Designing a minibinder against a TetR-like protein

The target is a TetR-like C-terminal domain-containing protein from Micromonosporaceae.

Target sequence: MGKATIYRRWPGKDALLMDALRRLKGVVAQPAGHSVRDDLVLLVGAVGHNVDPRAERIMPCLVPEVNRSPDHFQLYQNMIEPRRKIMREVLRRGVATGELRADLDIEVAMALLTGPMLIQRLMRWHPELDDRLLPENVVDGVLDGLRAR

Starting binder sequence: DDDDDDDDDDERIKAKLKIKLDFIGEEKKGQDPEVKELLSAIEKYAKEDPSEDTVSLLSIFLVVYFLF

Computed backbone of the complex, before any changes:
Amino acid sequence: MGKATIYRRWPGKDALLMDALRRLKGVVAQPAGHSVRDDLVLLVGAVGHNVDPRAERIMPCLVPEVNRSPDHFQLYQNMIEPRRKIMREVLRRGVATGELRADLDIEVAMALLTGPMLIQRLMRWHPELDDRLLPENVVDGVLDGLRAR
Amino acid sequence: DDDDDDDDDDERIKAKLKIKLDFIGEEKKGQDPEVKELLSAIEKYAKEDPSEDTVSLLSIFLVVYFLF
Repeated sequence: MGKATIYRRWPGKDALLMDALRRLKGVVAQPAGHSVRDDLVLLVGAVGHNVDPRAERIMPCLVPEVNRSPDHFQLYQNMIEPRRKIMREVLRRGVATGELRADLDIEVAMALLTGPMLIQRLMRWHPELDDRLLPENVVDGVLDGLRAR
Repeated sequence: DDDDDDDDDDERIKAKLKIKLDFIGEEKKGQDPEVKELLSAIEKYAKEDPSEDTVSLLSIFLVVYFLF
């Protein structure tokens, strides 16, 4: 593909990268909808579910690169929004059914659910930690605080 | 200091870019032809503009790709 064809179809690197991410990840799988807990375990477990050792070398780059400019931060936000939207929908369903607290701050709940996975993946906070159980432990710990009384 | 940094910065940028492009090249091997075309376009775009901005954008892309 020549230069002129690339720039005609994708006027900048941002547009190209967004198109590539959308196609590489395809349709984001919906959780089954049977259980808020099981759906959240699936979604939390998908964060950094990657066995490629080469990825460990680039994970720490995320924080400084996202913060390099407002445009880079906006691109990052656009890239992660489809998955965040799915998690919001699971949490909203839990509130609507009365399974979760009616006064739940959805964005805070998302941060509580995803933060431990990110710190483990980006910083290898506990190198001896058995990652297989981390999603379940995180979700169960957070849900003890978010369940309806 | 700054006087030596121009050549070192170019080599540093090239080294960082090569790391990112190597990841993209490996990911191409397992993809459908349409996705391979997109990844090849990314490689061409990045090679045309070997800059800190390009390294940054590729880093964000790859981390998001591997996280999700």

Every structure and binding effect described here is a computational prediction, not a measurement.

We begin with L57K, taking the starting design as the reference, meaning the best design so far. Binder Leu57, in helix 3, rests against target Lys13 and His72. The variant is predicted to bind more strongly than the reference, and replaces it. The lysine keeps those neighbors, reaches target Leu75 and forms salt bridges with target Asp14 and Asp71, while binder Asp53 pairs with target Lys13. Lysine probably suits this site because its hydrocarbon stem still packs while its charged tip meets nearby acids.

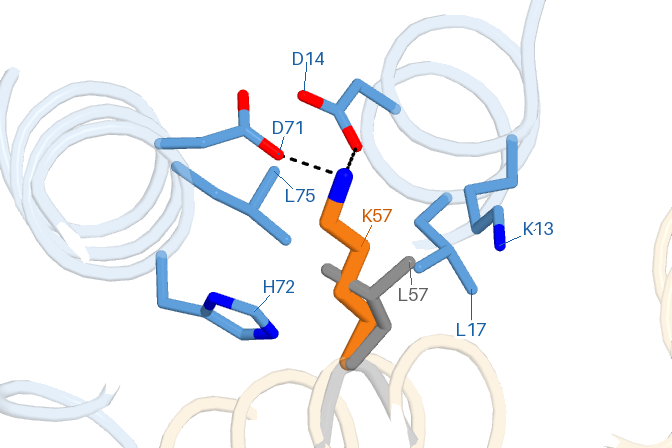
L57K, with the old side chain gray, the new one orange and target residues blue, including Lys13, Asp14, Asp71 and His72. Dashes in these pictures mark polar contacts in a single prediction; some don't hold up in repeat predictions, and the text doesn't count them.

D7G changes binder Asp7, a helix 1 residue with no lasting target contact. Against the reference, predicted binding is a tie, and the edit is set aside. Glycine makes no stable contact either, so this position probably lies too far from the interface to matter much.

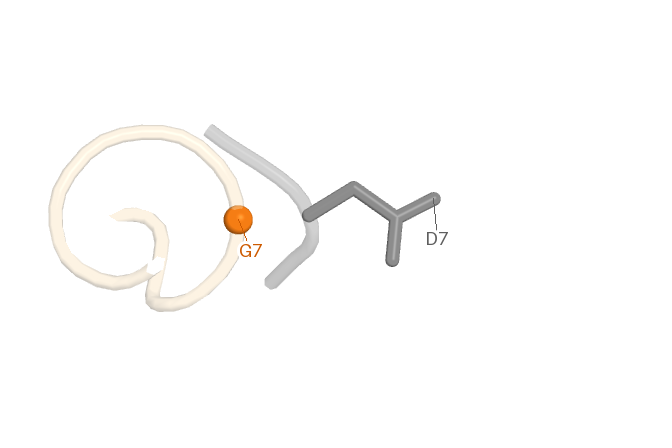
D7G, with no target residue near enough to draw.

F61I changes binder Phe61, which sits in helix 3 among target Leu17, Ala20, Leu21 and Met79. The edit is expected to leave the binder holding the target less tightly, so Phe61 stays. Isoleucine retains the other neighbors but loses target Ala20. Both side chains are hydrophobic, which suggests that the size and shape of the ring matter in filling this pocket.

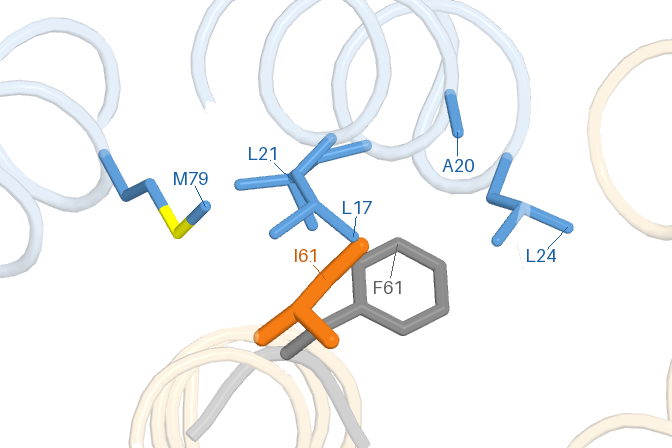
F61I beside target Leu17, Ala20, Leu21, Leu24 and Met79.

One turn along the helix, V64I changes binder Val64, which touches target Leu21, Tyr76, Met79 and Ile80. Computed binding after the edit is about on par with that of the reference, which stands. Isoleucine meets the same patch except for target Ile80. The site appears to tolerate an extra carbon without profiting from it.

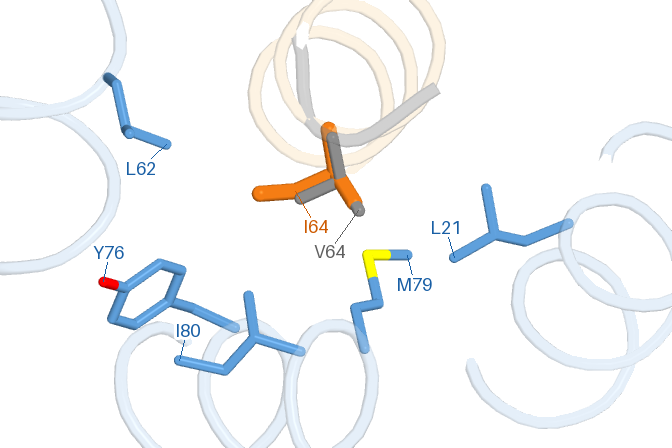
V64I beside target Leu21, Leu62, Tyr76, Met79 and Ile80.

The next variant combines F23A, E34D and D49E. Binder Phe23, in helix 1, lies against target Arg54, Ala55 and Ile58. Binder Glu34, in helix 2, and Asp49, in a loop, form salt bridges with target Arg23 and Lys13 respectively. Together the edits leave a far weaker predicted binder, and are dropped. The variant cannot be placed reliably on the target, so its contacts are unknown. Removing the ring is the most drastic change chemically, but its effect cannot be separated from the others.

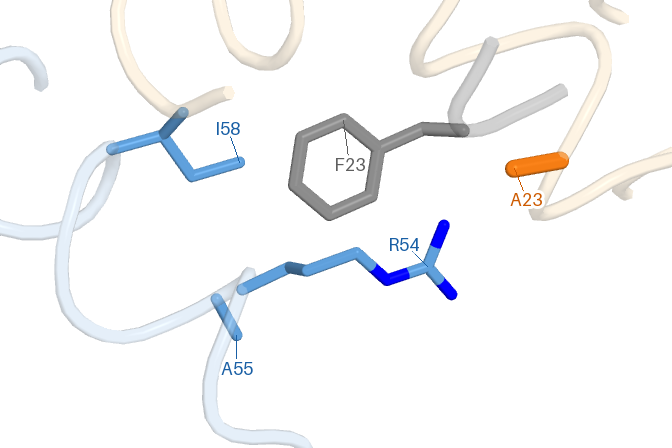
F23A near target Arg54, Ala55 and Ile58, with the variant laid onto the earlier design's pose.

Now take I42L, E52D and D53S together. Binder Ile42, in helix 2, touches target Leu16 and Leu17. In helix 3, binder Glu52 grazes target Arg68, while binder Asp53 pairs with target Lys13, hydrogen bonds to target His72 and lies near the like charge of target Asp71. This variant's modelled binding is weaker than that of the reference, which is retained. Binder Leu42 trades target Leu17 for Ala20, binder Asp52 gains a salt bridge to target Arg68, and binder Ser53 merely brushes target His72. Farther off, binder Phe23 loses target Ala55 and Ile58. The losses may outweigh the new bridge, though no single edit can be blamed.

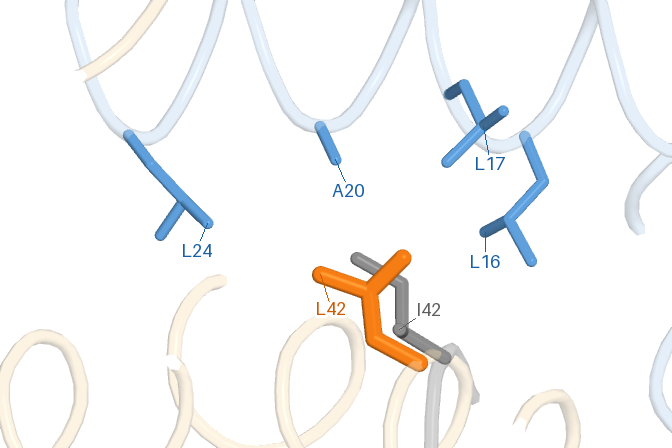
I42L beside target Leu16, Leu17, Ala20 and Leu24.

F61K returns to binder Phe61 and its pocket of target Leu17, Ala20, Leu21 and Met79. In predicted binding, the advantage goes to the reference by a wide margin, and the edit is discarded. No dependable bound arrangement emerges. Burying a charge among nonpolar side chains is generally costly, and together with F61I this suggests that the pocket needs both bulk and hydrophobicity.

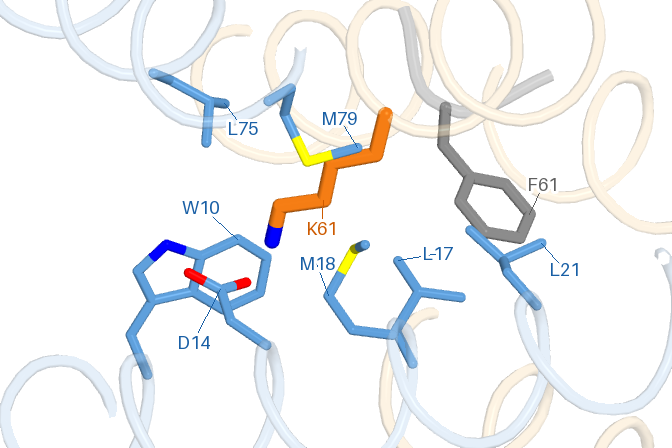
F61K with target residues including Leu17, Leu21, Leu75 and Met79.

V35A shortens binder Val35, which contacts target Leu24 from helix 2. The prediction is that it leaves the binder gripping more tightly, so the reference now carries L57K and V35A. Alanine only just reaches target Leu24, but binder Gln31 now contacts that residue, binder Asp32 forms a salt bridge with target Arg23, and binder Tyr45 hydrogen bonds to the backbone of target Trp10. The smaller side chain may let the surrounding binder settle more favorably, since its own contact does not explain the gain.

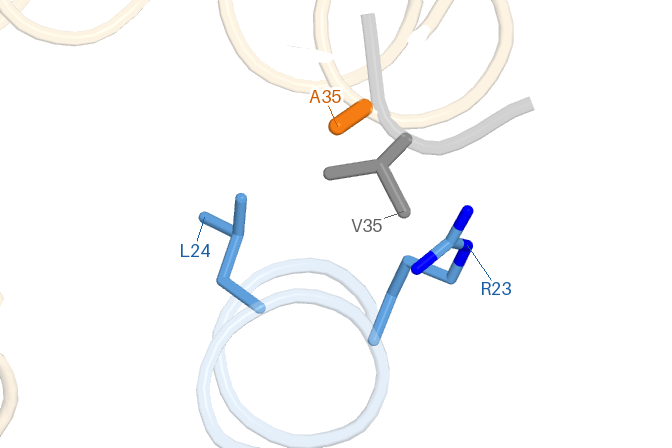
V35A beside target Arg23 and Leu24.

D53E lengthens binder Asp53, which makes a salt bridge to target Lys13 and a hydrogen bond to target His72, close to target Asp71. Binding after the edit is computed to be worse than that of the reference, so Asp53 stays. Glutamate loses those favorable interactions yet remains near the target's acid, and binder Phe23 again parts from target Ala55 and Ile58. Because the charge is unchanged, the reach of the side chain seems to be what counts.

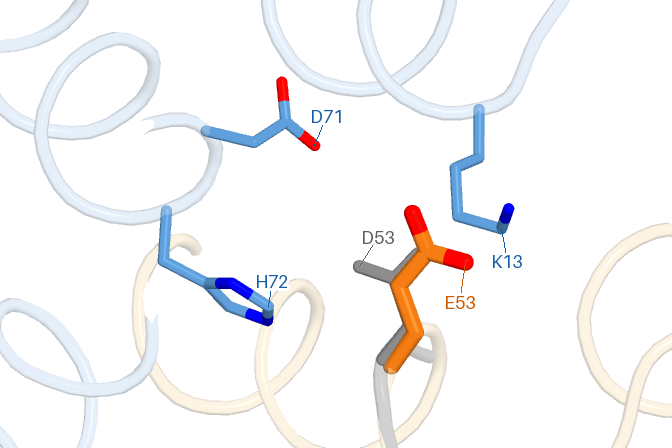
D53E beside target Lys13, Asp71 and His72.

F23A, Y45M and F66R replace an aromatic residue in each binder helix. Binder Phe23 and Phe66 share target Ala55 and Ile58. Binder Tyr45 lies against target Ile6, Tyr7, Gly12, Lys13 and Leu16, and hydrogen bonds to the target backbone from Trp10 to Gly12. The edits leave a much weaker binder in the prediction, and none is kept. The binder shifts on the target, its Ala23 and Arg66 find no lasting partners, and its Met45 retains only target Lys13 and Leu16. The rings probably help anchor the binder, although their individual shares are unknown.

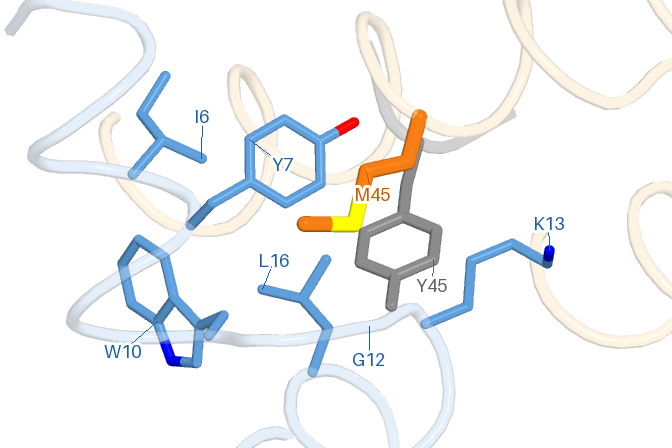
Y45M near target Ile6, Tyr7, Trp10, Gly12, Lys13 and Leu16, with the old binder laid onto the new pose.

E52L changes binder Glu52, which makes only glancing contact with target Arg68. Here the variant's predicted binding is far weaker than that of the reference, and Glu52 stays. Leucine lies against target Arg68, while binder Phe23 loses target Arg54, Ala55 and Ile58. Removing a negative charge near an arginine may contribute, but the local contacts do not account for so large an effect.

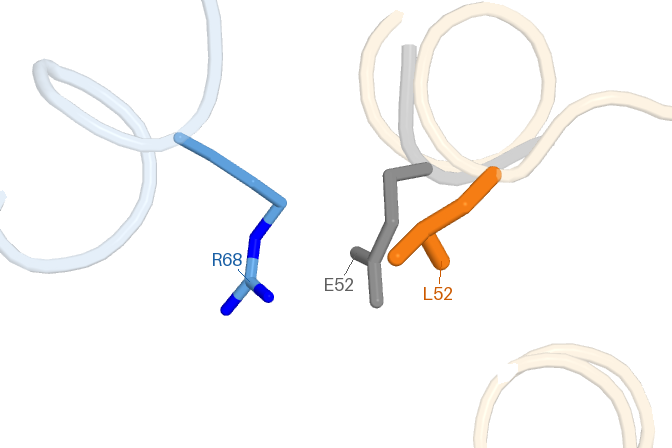
E52L near target Arg68, with the old binder laid onto the new pose.

S59N enlarges binder Ser59, which touches target Glu65 from helix 3. Comparing modelled binding, the advantage lies with the reference, which keeps its serine. Asparagine preserves the contact and adds a hydrogen bond to target Glu65, but binder Phe23 once more loses target Ala55 and Ile58. A plausible reading is that accommodating the larger side chain disturbs packing elsewhere, at a cost that the hydrogen bond does not repay.

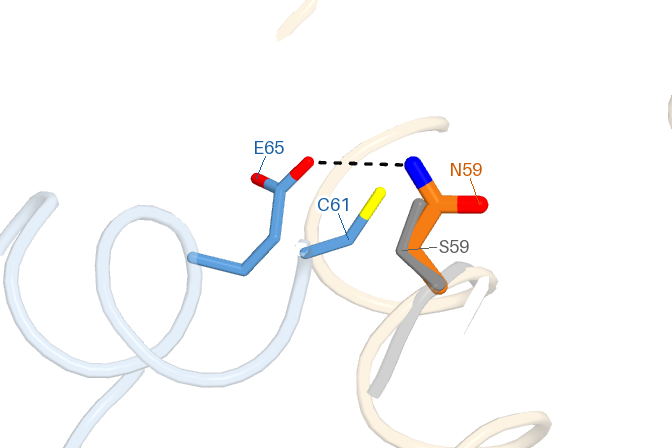
S59N beside target Cys61 and Glu65.

Consider E37R, S56V and K57N together. Binder Glu37, in helix 2, touches target Met1 and pairs with target Arg9. In helix 3, binder Ser56 hydrogen bonds to target Glu65 and Arg68, and binder Lys57 bridges target Asp14 and Asp71. These edits are expected to leave the binder attached far less tightly, and the reference stands. The bound position is too uncertain to read contacts from. Each edit removes chemistry that complemented the target, by reversing a charge, removing a hydroxyl or neutralizing a charge, so any could contribute.

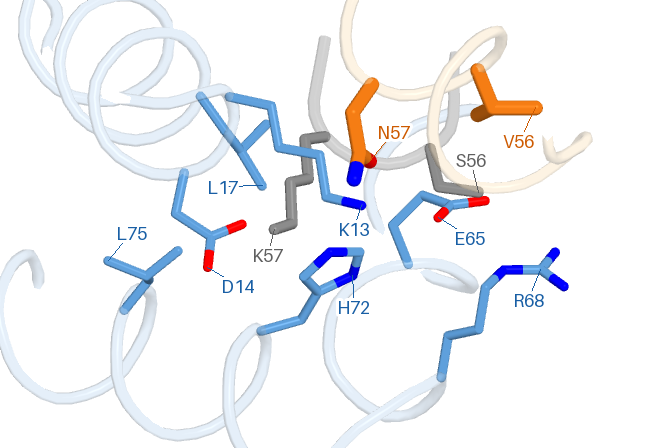
K57N and S56V with target residues including Asp14, Glu65, Arg68 and His72.

K57D changes binder Lys57 alone, which touches target His72 and Leu75 besides pairing with target Asp14 and Asp71. Predicted binding after the edit is far worse than that of the reference, so lysine stays. No trustworthy placement is found. Aspartate would presumably be repelled by the target's acids, which fits the predicted order at this position: positive lysine, then neutral leucine, then negative aspartate.

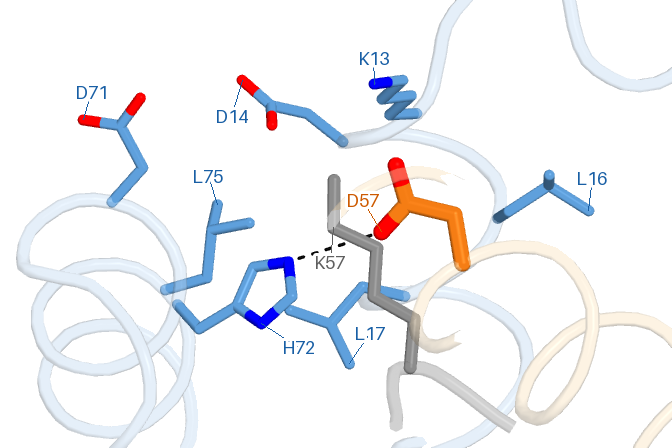
K57D with target residues including Lys13, Asp14, Asp71 and His72.

Q31M changes binder Gln31, a loop residue resting on target Leu24. It leaves a roughly equally good binder by computation, and is not adopted. Methionine touches the same leucine, so either side chain seems adequate. The salt bridge from binder Asp32 to target Arg23 disappears, suggesting that it is not essential.

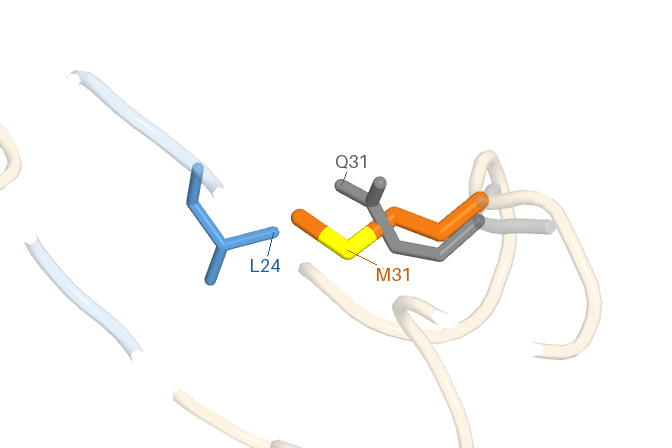
Q31M beside target Leu24.

Another variant combines E27I, Y65H and F66Y. Binder Glu27, in helix 1, sits near the like charge of target Asp52. In helix 3, binder Tyr65 touches target Leu24 and Lys25, and binder Phe66 touches target Asp52, Ala55 and Ile58. This variant's predicted binding is stronger than that of the reference, and all three edits are kept. Binder Ile27 now rests on target Leu24. Binder His65 keeps target Leu24 and a backbone hydrogen bond to target Lys25, though it no longer packs against the latter, and binder Tyr66 adds target Met59. Relief of charge repulsion and added hydrophobic contact are plausible causes, but no edit can be credited alone.

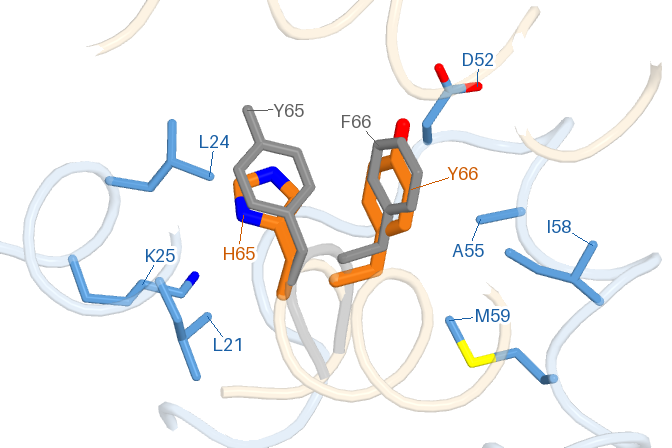
F66Y and Y65H with target residues including Leu24, Lys25, Asp52, Ala55, Ile58 and Met59.

The best design overall therefore carries E27I, V35A, L57K, Y65H and F66Y. It is predicted to bind far better than the starting design, with a confidently modelled interface.

Final binder sequence: DDDDDDDDDDERIKAKLKIKLDFIGEIKKGQDPEAKELLSAIEKYAKEDPSEDTVSKLSIFLVVHYLF

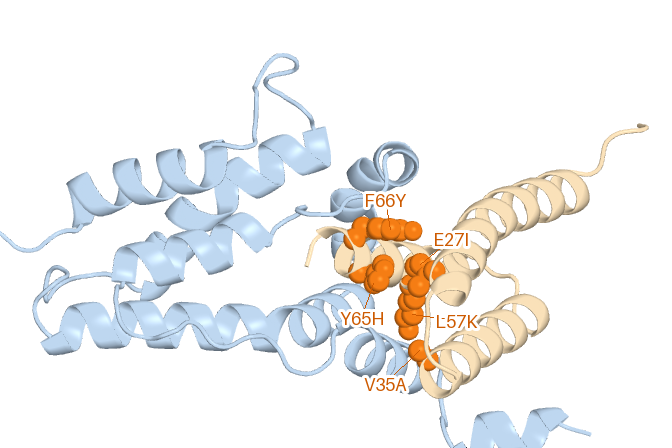
The whole final complex, with the target pale blue, the binder pale orange and side chains that differ from the start as orange spheres.

For this target, the predictions favor a hydrophobic face on binder helix 3, made of Ile60, Phe61, Val63, Val64 and Leu67 and extended by Phe68. Position 61 does best with its large aromatic ring, whereas 64 accepts valine or isoleucine. Binder Leu38, Ile42 and Tyr45 continue the interface along helix 2, with a small alanine favored at 35. Aromatic residues at binder positions 23 and 66 cover target Ala55 and Ile58, and the loss of these contacts by binder Phe23 recurs among variants with weaker predicted binding. Binder Ile27, His65 and Tyr66 are favored as a set.

Around this core, the predictions favor closely matched polar residues on the binder: lysine at 57 for target Asp14 and Asp71, a short aspartate at 53 for target Lys13, glutamate over leucine at 52, and serine over asparagine at 59. They argue against an acid at 57, a lysine or a smaller hydrophobic residue at 61, removing several aromatic residues at once, and gaining a polar contact at the expense of packing elsewhere.